Designing an antibody Fv against a YbaK domain protein

An arginine on a loop stands out at this site, within reach of both antibody chains and flanked by helices and short strands. It belongs to the target, a YbaK/aminoacyl-tRNA synthetase-associated domain-containing protein from Pseudomonadota. All structures here are computed rather than measured, so every effect on binding is a prediction.

Target: MAADVFDQLVALLNDAKAKFRVIEHEAEGRSEAISAIRGNRPDQAAKAMVLDVRGGGAGKRHVLAILPGNRKLDFTAVANLFEARKCGFASPDTAQELTGCVMGSVPPFSLNPALAIVVEEDLLGNDTLFFNAGRLDRSMELDTKDWLAVARPRIAKIAA

Starting Fv: VH: EVQLVESGGGLMRPGGSLKLSCAASGFTFSSYDMSWVRQTPEKRLEWVAYIFGGVSLKYYADTEKGRFTISRDNAKNTLYLQLSSLKIEDTAMYYCVRLLGTWDGKRYWGQGTSVTVSS VL: DIKMTQSPSSMYASLGERVTFTCKASQDVSQQVSWFQQRPGKSPKTLIYRAEMLADGVPSRFSGSGSGQDYSLTISSLEYEDMGVYFCLQEFGFGFTFGGGTKLELK

The two are predicted to dock like this:
């Protein structure tokens, strides 16, 4: 059986000697609700969203957008960043295929070379980040510098 | 078009100091991460330092820790590398490199500037 | 430090041949591997990023593959302009380490 995304993520972070901890909780995928359960500020949550970016210079591709849990995505900003005509959410089926995760459990990492990561720069003002770690009942708190070192995202202004 | 032009190299004695510059044009400099990579006379490539575009974070190779300082001036579209306490093994061609983490297919390397350290 | 082992140091090939370069990492680097070409007298040029993604403007005869510790770069049909030195780089956790390079020479 293929290793689940949570197990892969734990291995990845241990290999990088990252400072993180696992948080076990009741299943919850909604960003603000899970922040209440974990006890973090909503702006510390790293909300991960799979986007469909197409047209113009971008062609047809997918992107993993990471932003504070209390912010909304600026789809026009993302489209401009990739020189695309339009940007919207990927279908739930496509998102699950690309990430191996059910909706609400997608961590701010990509194990898929074709799924590039972009992060809202405002998220990086936090010392640590909180997120669901490939399961609706498992989260992580991760040092922000260690997240940057492992995820190696593109940093931009993508939140409204 | 993207251009990266390094300057400030030269011949130095051990223990000396030198500041390298990389003038950038043809892109929004402040939006990109930048790095310094050097190539030794034996043609080996060695990473030196990394600086982010969107946050105030810097990373250095272990062998250069404490001797080198990477910095940038976004108003002047210029990347810097301050070399201090120079050693003979710092002799290399120094390249500046533009990147966006590991997800950008448009990585660009400058032409390099030569640093020679000898007694 | 994560070591990238690249051998042999040189190889010979004829025009039109399929050529494969290999690198082995001392640990799993999660496909955070890039490949570079350096032509004589020039600065390096990125060919592949994230192990398998073709960089912009690079001919489709170049491809990359690999996972875990083992990575390769392939030229499907060698052209004269492909002569030079090829380097791999791992970027896992800001632990940047280059392979020693493989010089490609015309037979």
């Amino acid at each position: 059986m293929a290793a689940d995304v949570f197990d892969q993520l734990v291995a990845l972070l241990n290999d990088a000697k990252a400072k993180f901890r696992v948080i076990e909780h009741e299943a919850e995928g909604r960003s603000e609700a899970i922040s209440a359960i974990r006890g973090n500020r909503p702006d510390q949550a790293a909300k991960a969203m799979v986007l469909d970016v197409r047209g113009g210079g971008a062609g047809k591709r997918h992107v993993l957008a990471i932003l504070p849990g209390n912010r909304k995505l600026d789809f026009t900003a993302v489209a401009n960043l990739f020189e695309a005509r339009k940007c919207g959410f990927a279908s739930p089926d496509t998102a699950q295929e690309l990430t191996g995760c059910v909706m609400g459990s997608v961590p701010p990492f990509s194990l898929n070379p074709a799924l590039a990561i972009v992060v809202e720069e405002d998220l990086l003002g936090n010392d640590t980040l909180f997120f669901n770690a490939g399961r609706l009942d498992r989260s992580m708190e991760l040092d922000t510098k260690d997240w940057l070192a492992v995820a190696r995202p593109r940093i931009a202004k993508i939140a409204a | 078009e993207v251009q990266l032009v390094e300057s400030g190299g030269g011949l130095m004695r051990p223990g000396g100091s030198l500041k390298l510059s990389c003038a950038a044009s043809g892109f929004t400099f402040s939006s990109y991460d930048m790095s310094w990579v050097r190539q030794t006379p034996e043609k080996r490539l060695e990473w030196v330092a990394y600086i982010f575009g969107g946050v105030s974070l810097k990373y250095y190779a272990d062998t250069e820790k404490g001797r080198f300082t990477i910095s940038r001036d976004n108003a002047k579209n210029t990347l810097y590398l301050q070399l201090s306490s120079l050693k003979i093994e710092d002799t290399a061609m120094y390249y500046c490199v533009r990147l966006l983490g590991t997800w950008d297919g448009k990585r660009y390397w400058g032409q390099g500037t030569s640093v020679t350290v000898s007694s | 430090d994560i070591k990238m082992t690249q051998s042999p140091s040189s190889m010979y090939a004829s025009l039109g041949e399929r050529v494969t370069f290999t690198c082995k990492a001392s640990q799993d680097v999660s496909q955070q591997v890039s490949w570079f070409q350096q032509r004589p007298g020039k600065s390096p040029k990125t060919l592949i990023y994230r192990a398998e993604m073709l960089a912009d403007g690079v001919p489709s005869r170049f491809s990359g593959s690999g996972s875990g510790q083992d990575y390769s770069l392939t030229i499907s049909s060698l052209e004269y302009e492909d002569m030079g030195v090829y380097f791999c780089l791992q970027e896992f956790g800001f632990g940047f380490t280059f392979g020693g390079g493989t010089k490609l020479e015309l037979k």

The prefixes H: and L: mark the binder's heavy and light chains, and target residues have no prefix. Numbering is sequential along each chain. Each round makes a replacement in the template, the best design so far.

Q: What does L:Glu91→Asp do to binding?

A: It greatly weakens predicted binding. In CDR-L3, the glutamate forms a salt bridge and a backbone hydrogen bond with Arg152. With aspartate, no reliable pose emerges. Its shorter reach may be a handicap in this starting design, which remains the template.

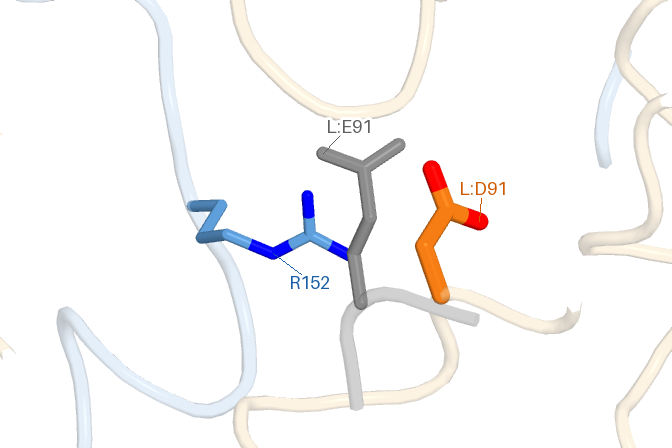
L:Glu91→Asp beside Arg152, with the old side chain gray, the new one orange and the target blue. Throughout, dashed lines are the polar contacts of just the one model drawn; the description keeps to bonds found in a majority of the models.

Q: Does H:Leu100→Ala raise, lower or preserve binding?

A: It lowers predicted binding sharply. This CDR-H3 leucine rests against Arg154, whereas alanine makes no lasting contact. H:Tyr32 now meets Arg154, but H:Tyr59 and H:Thr102 lose hydrogen bonds to the target backbone, suggesting that removing bulk unsettles the wider interface. Leucine stays.

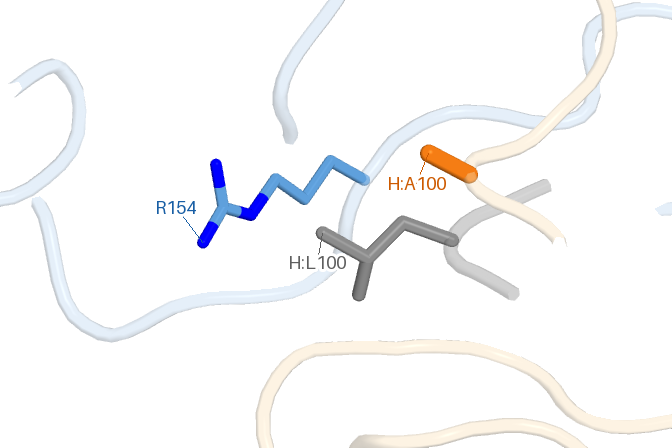
H:Leu100→Ala with target Arg154.

Q: Should H:Tyr59→Asn be considered a downgrade from the template?

A: Yes, a large predicted downgrade. The CDR-H2 tyrosine hydrogen-bonds to the backbone of Lys145, while the asparagine variant cannot be placed on the target with confidence. Asparagine is also polar, but is probably too short to stand in for tyrosine, which is kept.

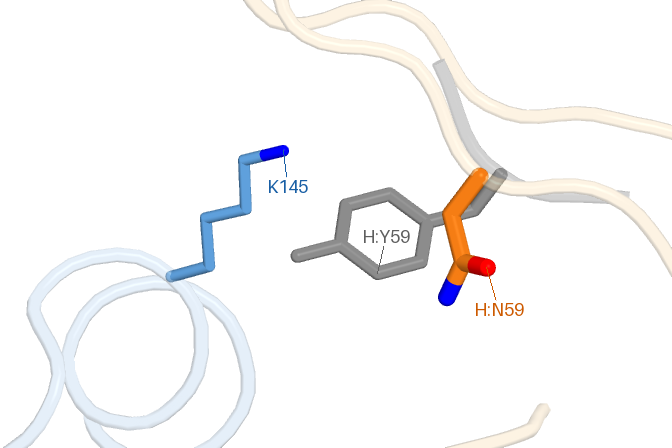
H:Tyr59→Asn with target Lys145.

Q: If you tried H:Leu100→Ile, what outcome would you anticipate?

A: A steep decline in modelled binding. Isoleucine leaves Arg154 and only grazes Arg152, while H:Trp103 loses its packing against Pro113 and Leu115. New hydrogen bonds elsewhere do not compensate. Branching nearer the backbone may disturb CDR-H3 in this particular template, which stands unchanged.

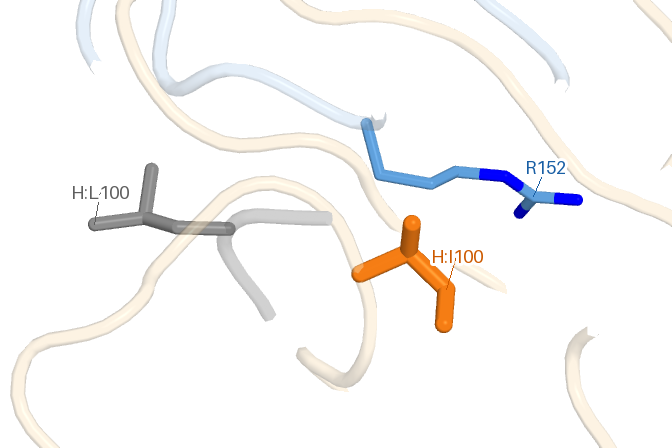
H:Leu100→Ile with target Arg152, the old binder overlaid on the new pose.

Q: Is binding diminished in the L:Ser30→His variant?

A: No; predicted binding is enhanced. The CDR-L1 serine only brushes Leu12 and Leu111. Histidine lies against the helix residues Leu12 and Asp15 and hydrogen-bonds to Asp15. Its larger, polar ring plausibly suits a patch that is both greasy and acidic. The gain comes despite H:Thr102, L:Gln32 and L:Gly93 losing hydrogen bonds to the target backbone. This variant becomes the template.

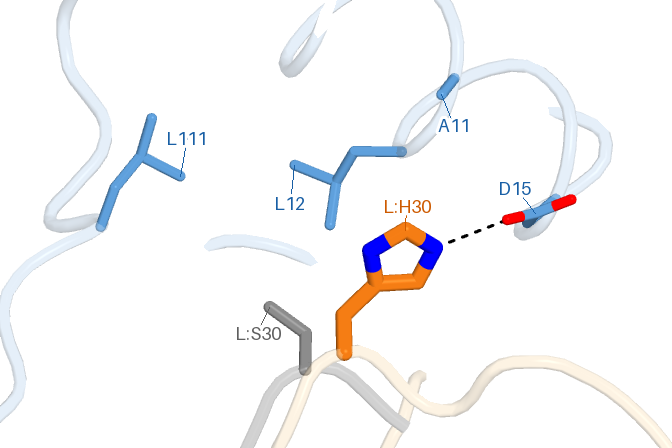
L:Ser30→His with target Ala11, Leu12, Asp15 and Leu111.

Q: What does H:Lys106→Phe do to binding?

A: Nothing notable; predicted binding holds steady. Neither side chain at this CDR-H3 position keeps in contact with the target, which may explain the tolerance. Elsewhere, H:Ser31 gains a hydrogen bond to Arg154, and H:Trp103 loses its bonds to the backbone of Ala151 and Arg152. The template keeps lysine.

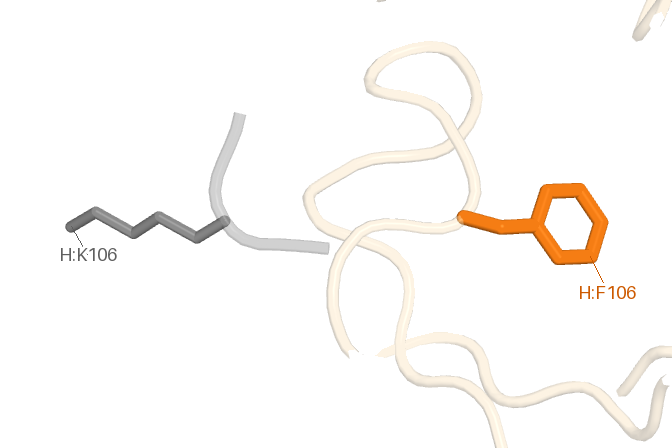
H:Lys106→Phe, the old binder overlaid on the new pose, with no target residue near enough to draw.

Q: Does H:Leu100→Phe raise, lower or preserve binding?

A: It roughly preserves computed binding. Phenylalanine gives up leucine's packing against Arg154 and scarcely reaches Arg152. The Arg154 contact therefore seems dispensable in this template, and its loss alone may not explain the earlier declines. The replacement is not carried forward.

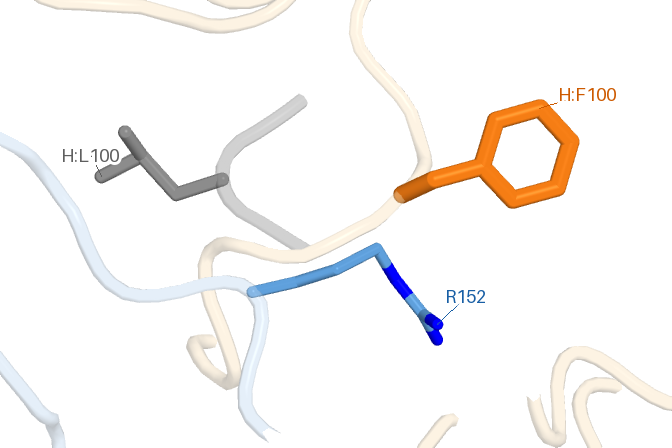
H:Leu100→Phe with target Arg152, the old binder overlaid on the new pose.

Q: Should L:Phe92→Gly be considered a downgrade from the template?

A: Yes, a severe downgrade is predicted. The CDR-L3 ring covers Leu12, Asp15 and Ala16, on the same helix that L:His30 meets. Glycine manages only a faint touch on Ala16. The likely cost is lost hydrophobic packing, perhaps compounded by a more flexible loop. Phenylalanine stays.

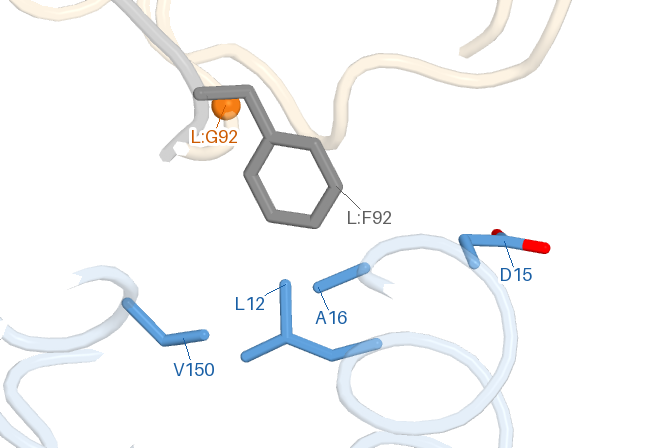
L:Phe92→Gly with target Leu12, Asp15, Ala16 and Val150.

Q: If you tried H:Leu100→Ile on the current template, what would you anticipate?

A: Essentially no change in predicted binding. This time isoleucine sits against Arg154, as leucine does. The template differs from the start only by L:His30, so that extra grip may help the interface absorb a change of shape. Leucine is retained.

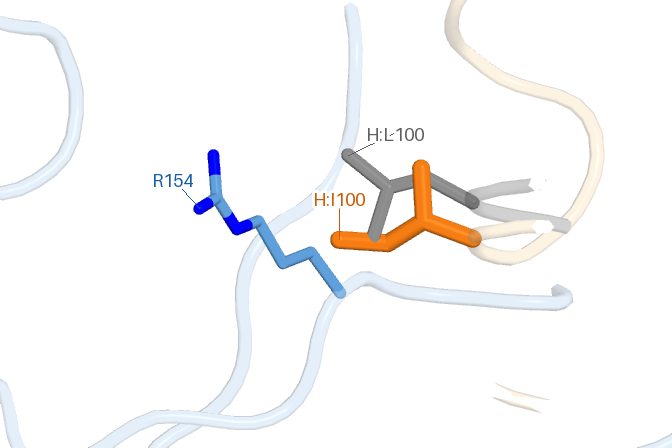
H:Leu100→Ile with target Arg154.

Q: Is binding diminished in the H:Gly54→Lys variant?

A: No; it is predicted to be enhanced. The CDR-H2 glycine hardly meets Ile155. Lysine packs against that residue and forms a salt bridge with Glu121, so both its hydrocarbon stem and its charged tip appear useful. H:Thr102 and L:Gln32 also regain their hydrogen bonds to the target backbone, although L:Arg50 loses contact with Ser110 and Pro113. H:Lys54 joins L:His30 in the template.

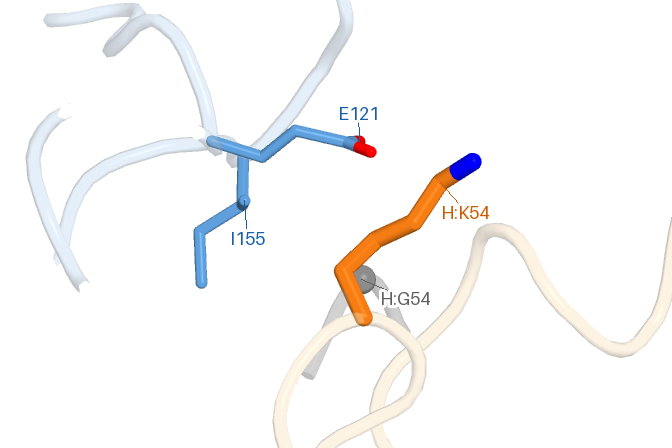
H:Gly54→Lys with target Glu121 and Ile155.

Q: What does L:Gly93→Asn do to binding?

A: Modelled binding holds about steady. This CDR-L3 glycine skims Ala149, whereas asparagine hydrogen-bonds to the backbone of Ala16. H:Trp103 and L:Gln32 lose bonds to the backbone of Arg152 and Val150, respectively, which may cancel the gain. The template is unchanged.

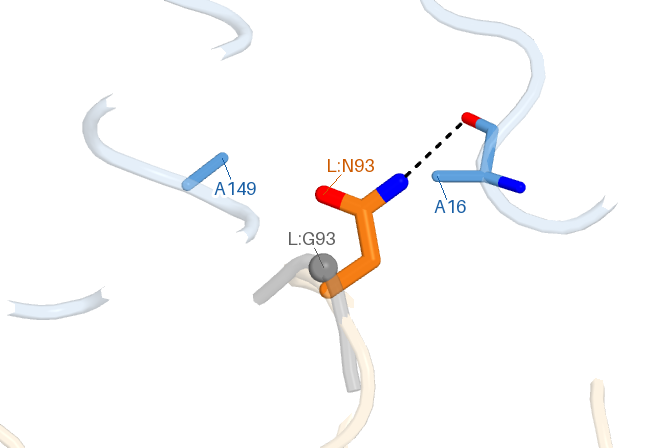
L:Gly93→Asn with target Ala16 and Ala149.

Q: Does H:Thr102→Ala raise, lower or preserve binding?

A: It is expected to preserve it. Either residue at this CDR-H3 position lies against Arg152 and shares a backbone-to-backbone hydrogen bond with it. Such a bond needs no particular side chain, which probably explains why alanine suffices. With no clear gain, threonine stays.

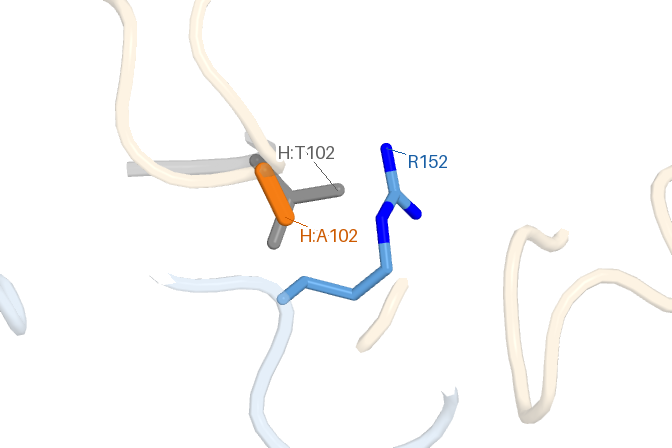
H:Thr102→Ala with target Arg152.

Q: Should L:Glu91→Asp be considered a downgrade from the current template?

A: No, the prediction is essentially a lateral move. Here glutamate holds Arg152 through a backbone hydrogen bond. Aspartate keeps that bond and adds packing and a salt bridge, without evident benefit. It can thus reach the arginine, and the contrast with the first round suggests that L:His30 and H:Lys54 together make the pose more forgiving. Glutamate is kept.

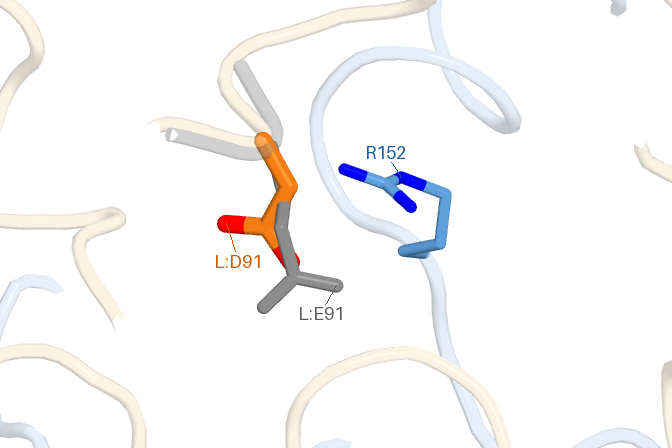
L:Glu91→Asp with target Arg152.

Q: If you tried L:Gly93→Leu, what outcome would you anticipate?

A: Essentially no change in computed binding. Leucine trades glycine's glancing contact with Ala149 for packing against Ala16. As with asparagine, reaching Ala16 from here seems to add little, and glycine stays.

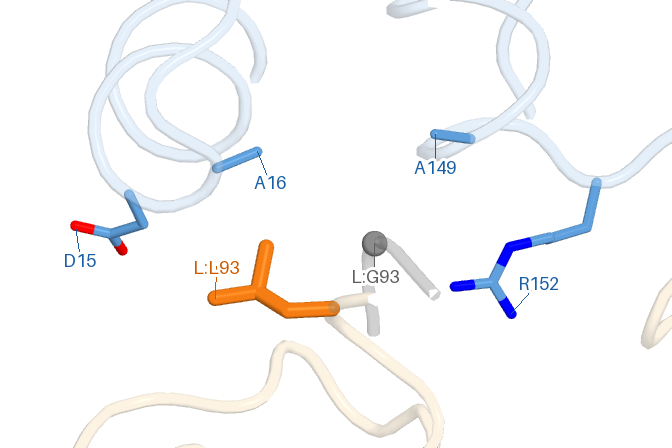
L:Gly93→Leu with target Asp15, Ala16, Ala149 and Arg152.

The best design overall carries L:Ser30→His and H:Gly54→Lys. It is predicted to be far better than the start, with a confidently modelled interface.

Final Fv: VH: EVQLVESGGGLMRPGGSLKLSCAASGFTFSSYDMSWVRQTPEKRLEWVAYIFGKVSLKYYADTEKGRFTISRDNAKNTLYLQLSSLKIEDTAMYYCVRLLGTWDGKRYWGQGTSVTVSS VL: DIKMTQSPSSMYASLGERVTFTCKASQDVHQQVSWFQQRPGKSPKTLIYRAEMLADGVPSRFSGSGSGQDYSLTISSLEYEDMGVYFCLQEFGFGFTFGGGTKLELK

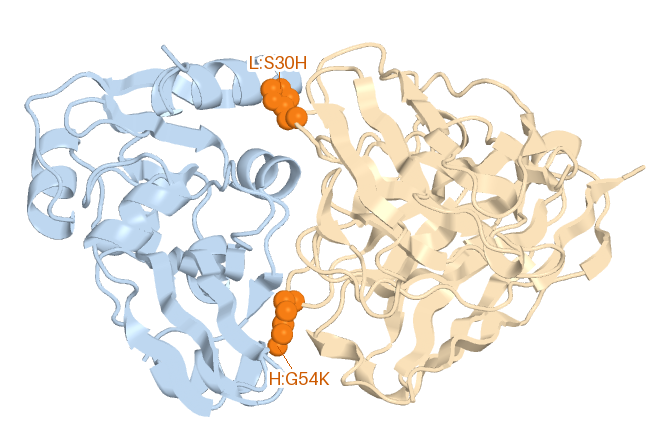
The whole final complex, with the target pale blue, the binder pale orange and the side chains of L:His30 and H:Lys54 as orange spheres.

The predictions favor a binder that surrounds Arg152 and grips the surfaces around it. H:Thr102, L:Glu91 and L:Phe94 meet the arginine, while H:Trp103 bonds to its backbone and spreads over the stretch from Ser110 to Ile117. H:Phe52 and H:Val55 supply hydrophobic packing around Ile155. The roles of H:Phe52, H:Val55, H:Trp103 and L:Phe94 rest on modelled contacts alone, since no round replaces them.

Against Leu12 and Asp15, the favored side chains are a hydrogen-bonding ring at L:30 and a large hydrophobic one at L:92. Beside Glu121 and Ile155, a long, positively charged residue is favored at H:54. The replacements tried at L:93, H:102 and H:106 make little difference.

The predictions argue against stripping L:Phe92 to glycine, shrinking H:Leu100 to alanine or shortening H:Tyr59 to asparagine, although that tyrosine is not among the final contacts. Leucine at H:100 and glutamate at L:91 are the safer choices, since even their close relatives are tolerated only once the modelled interface has gained support elsewhere.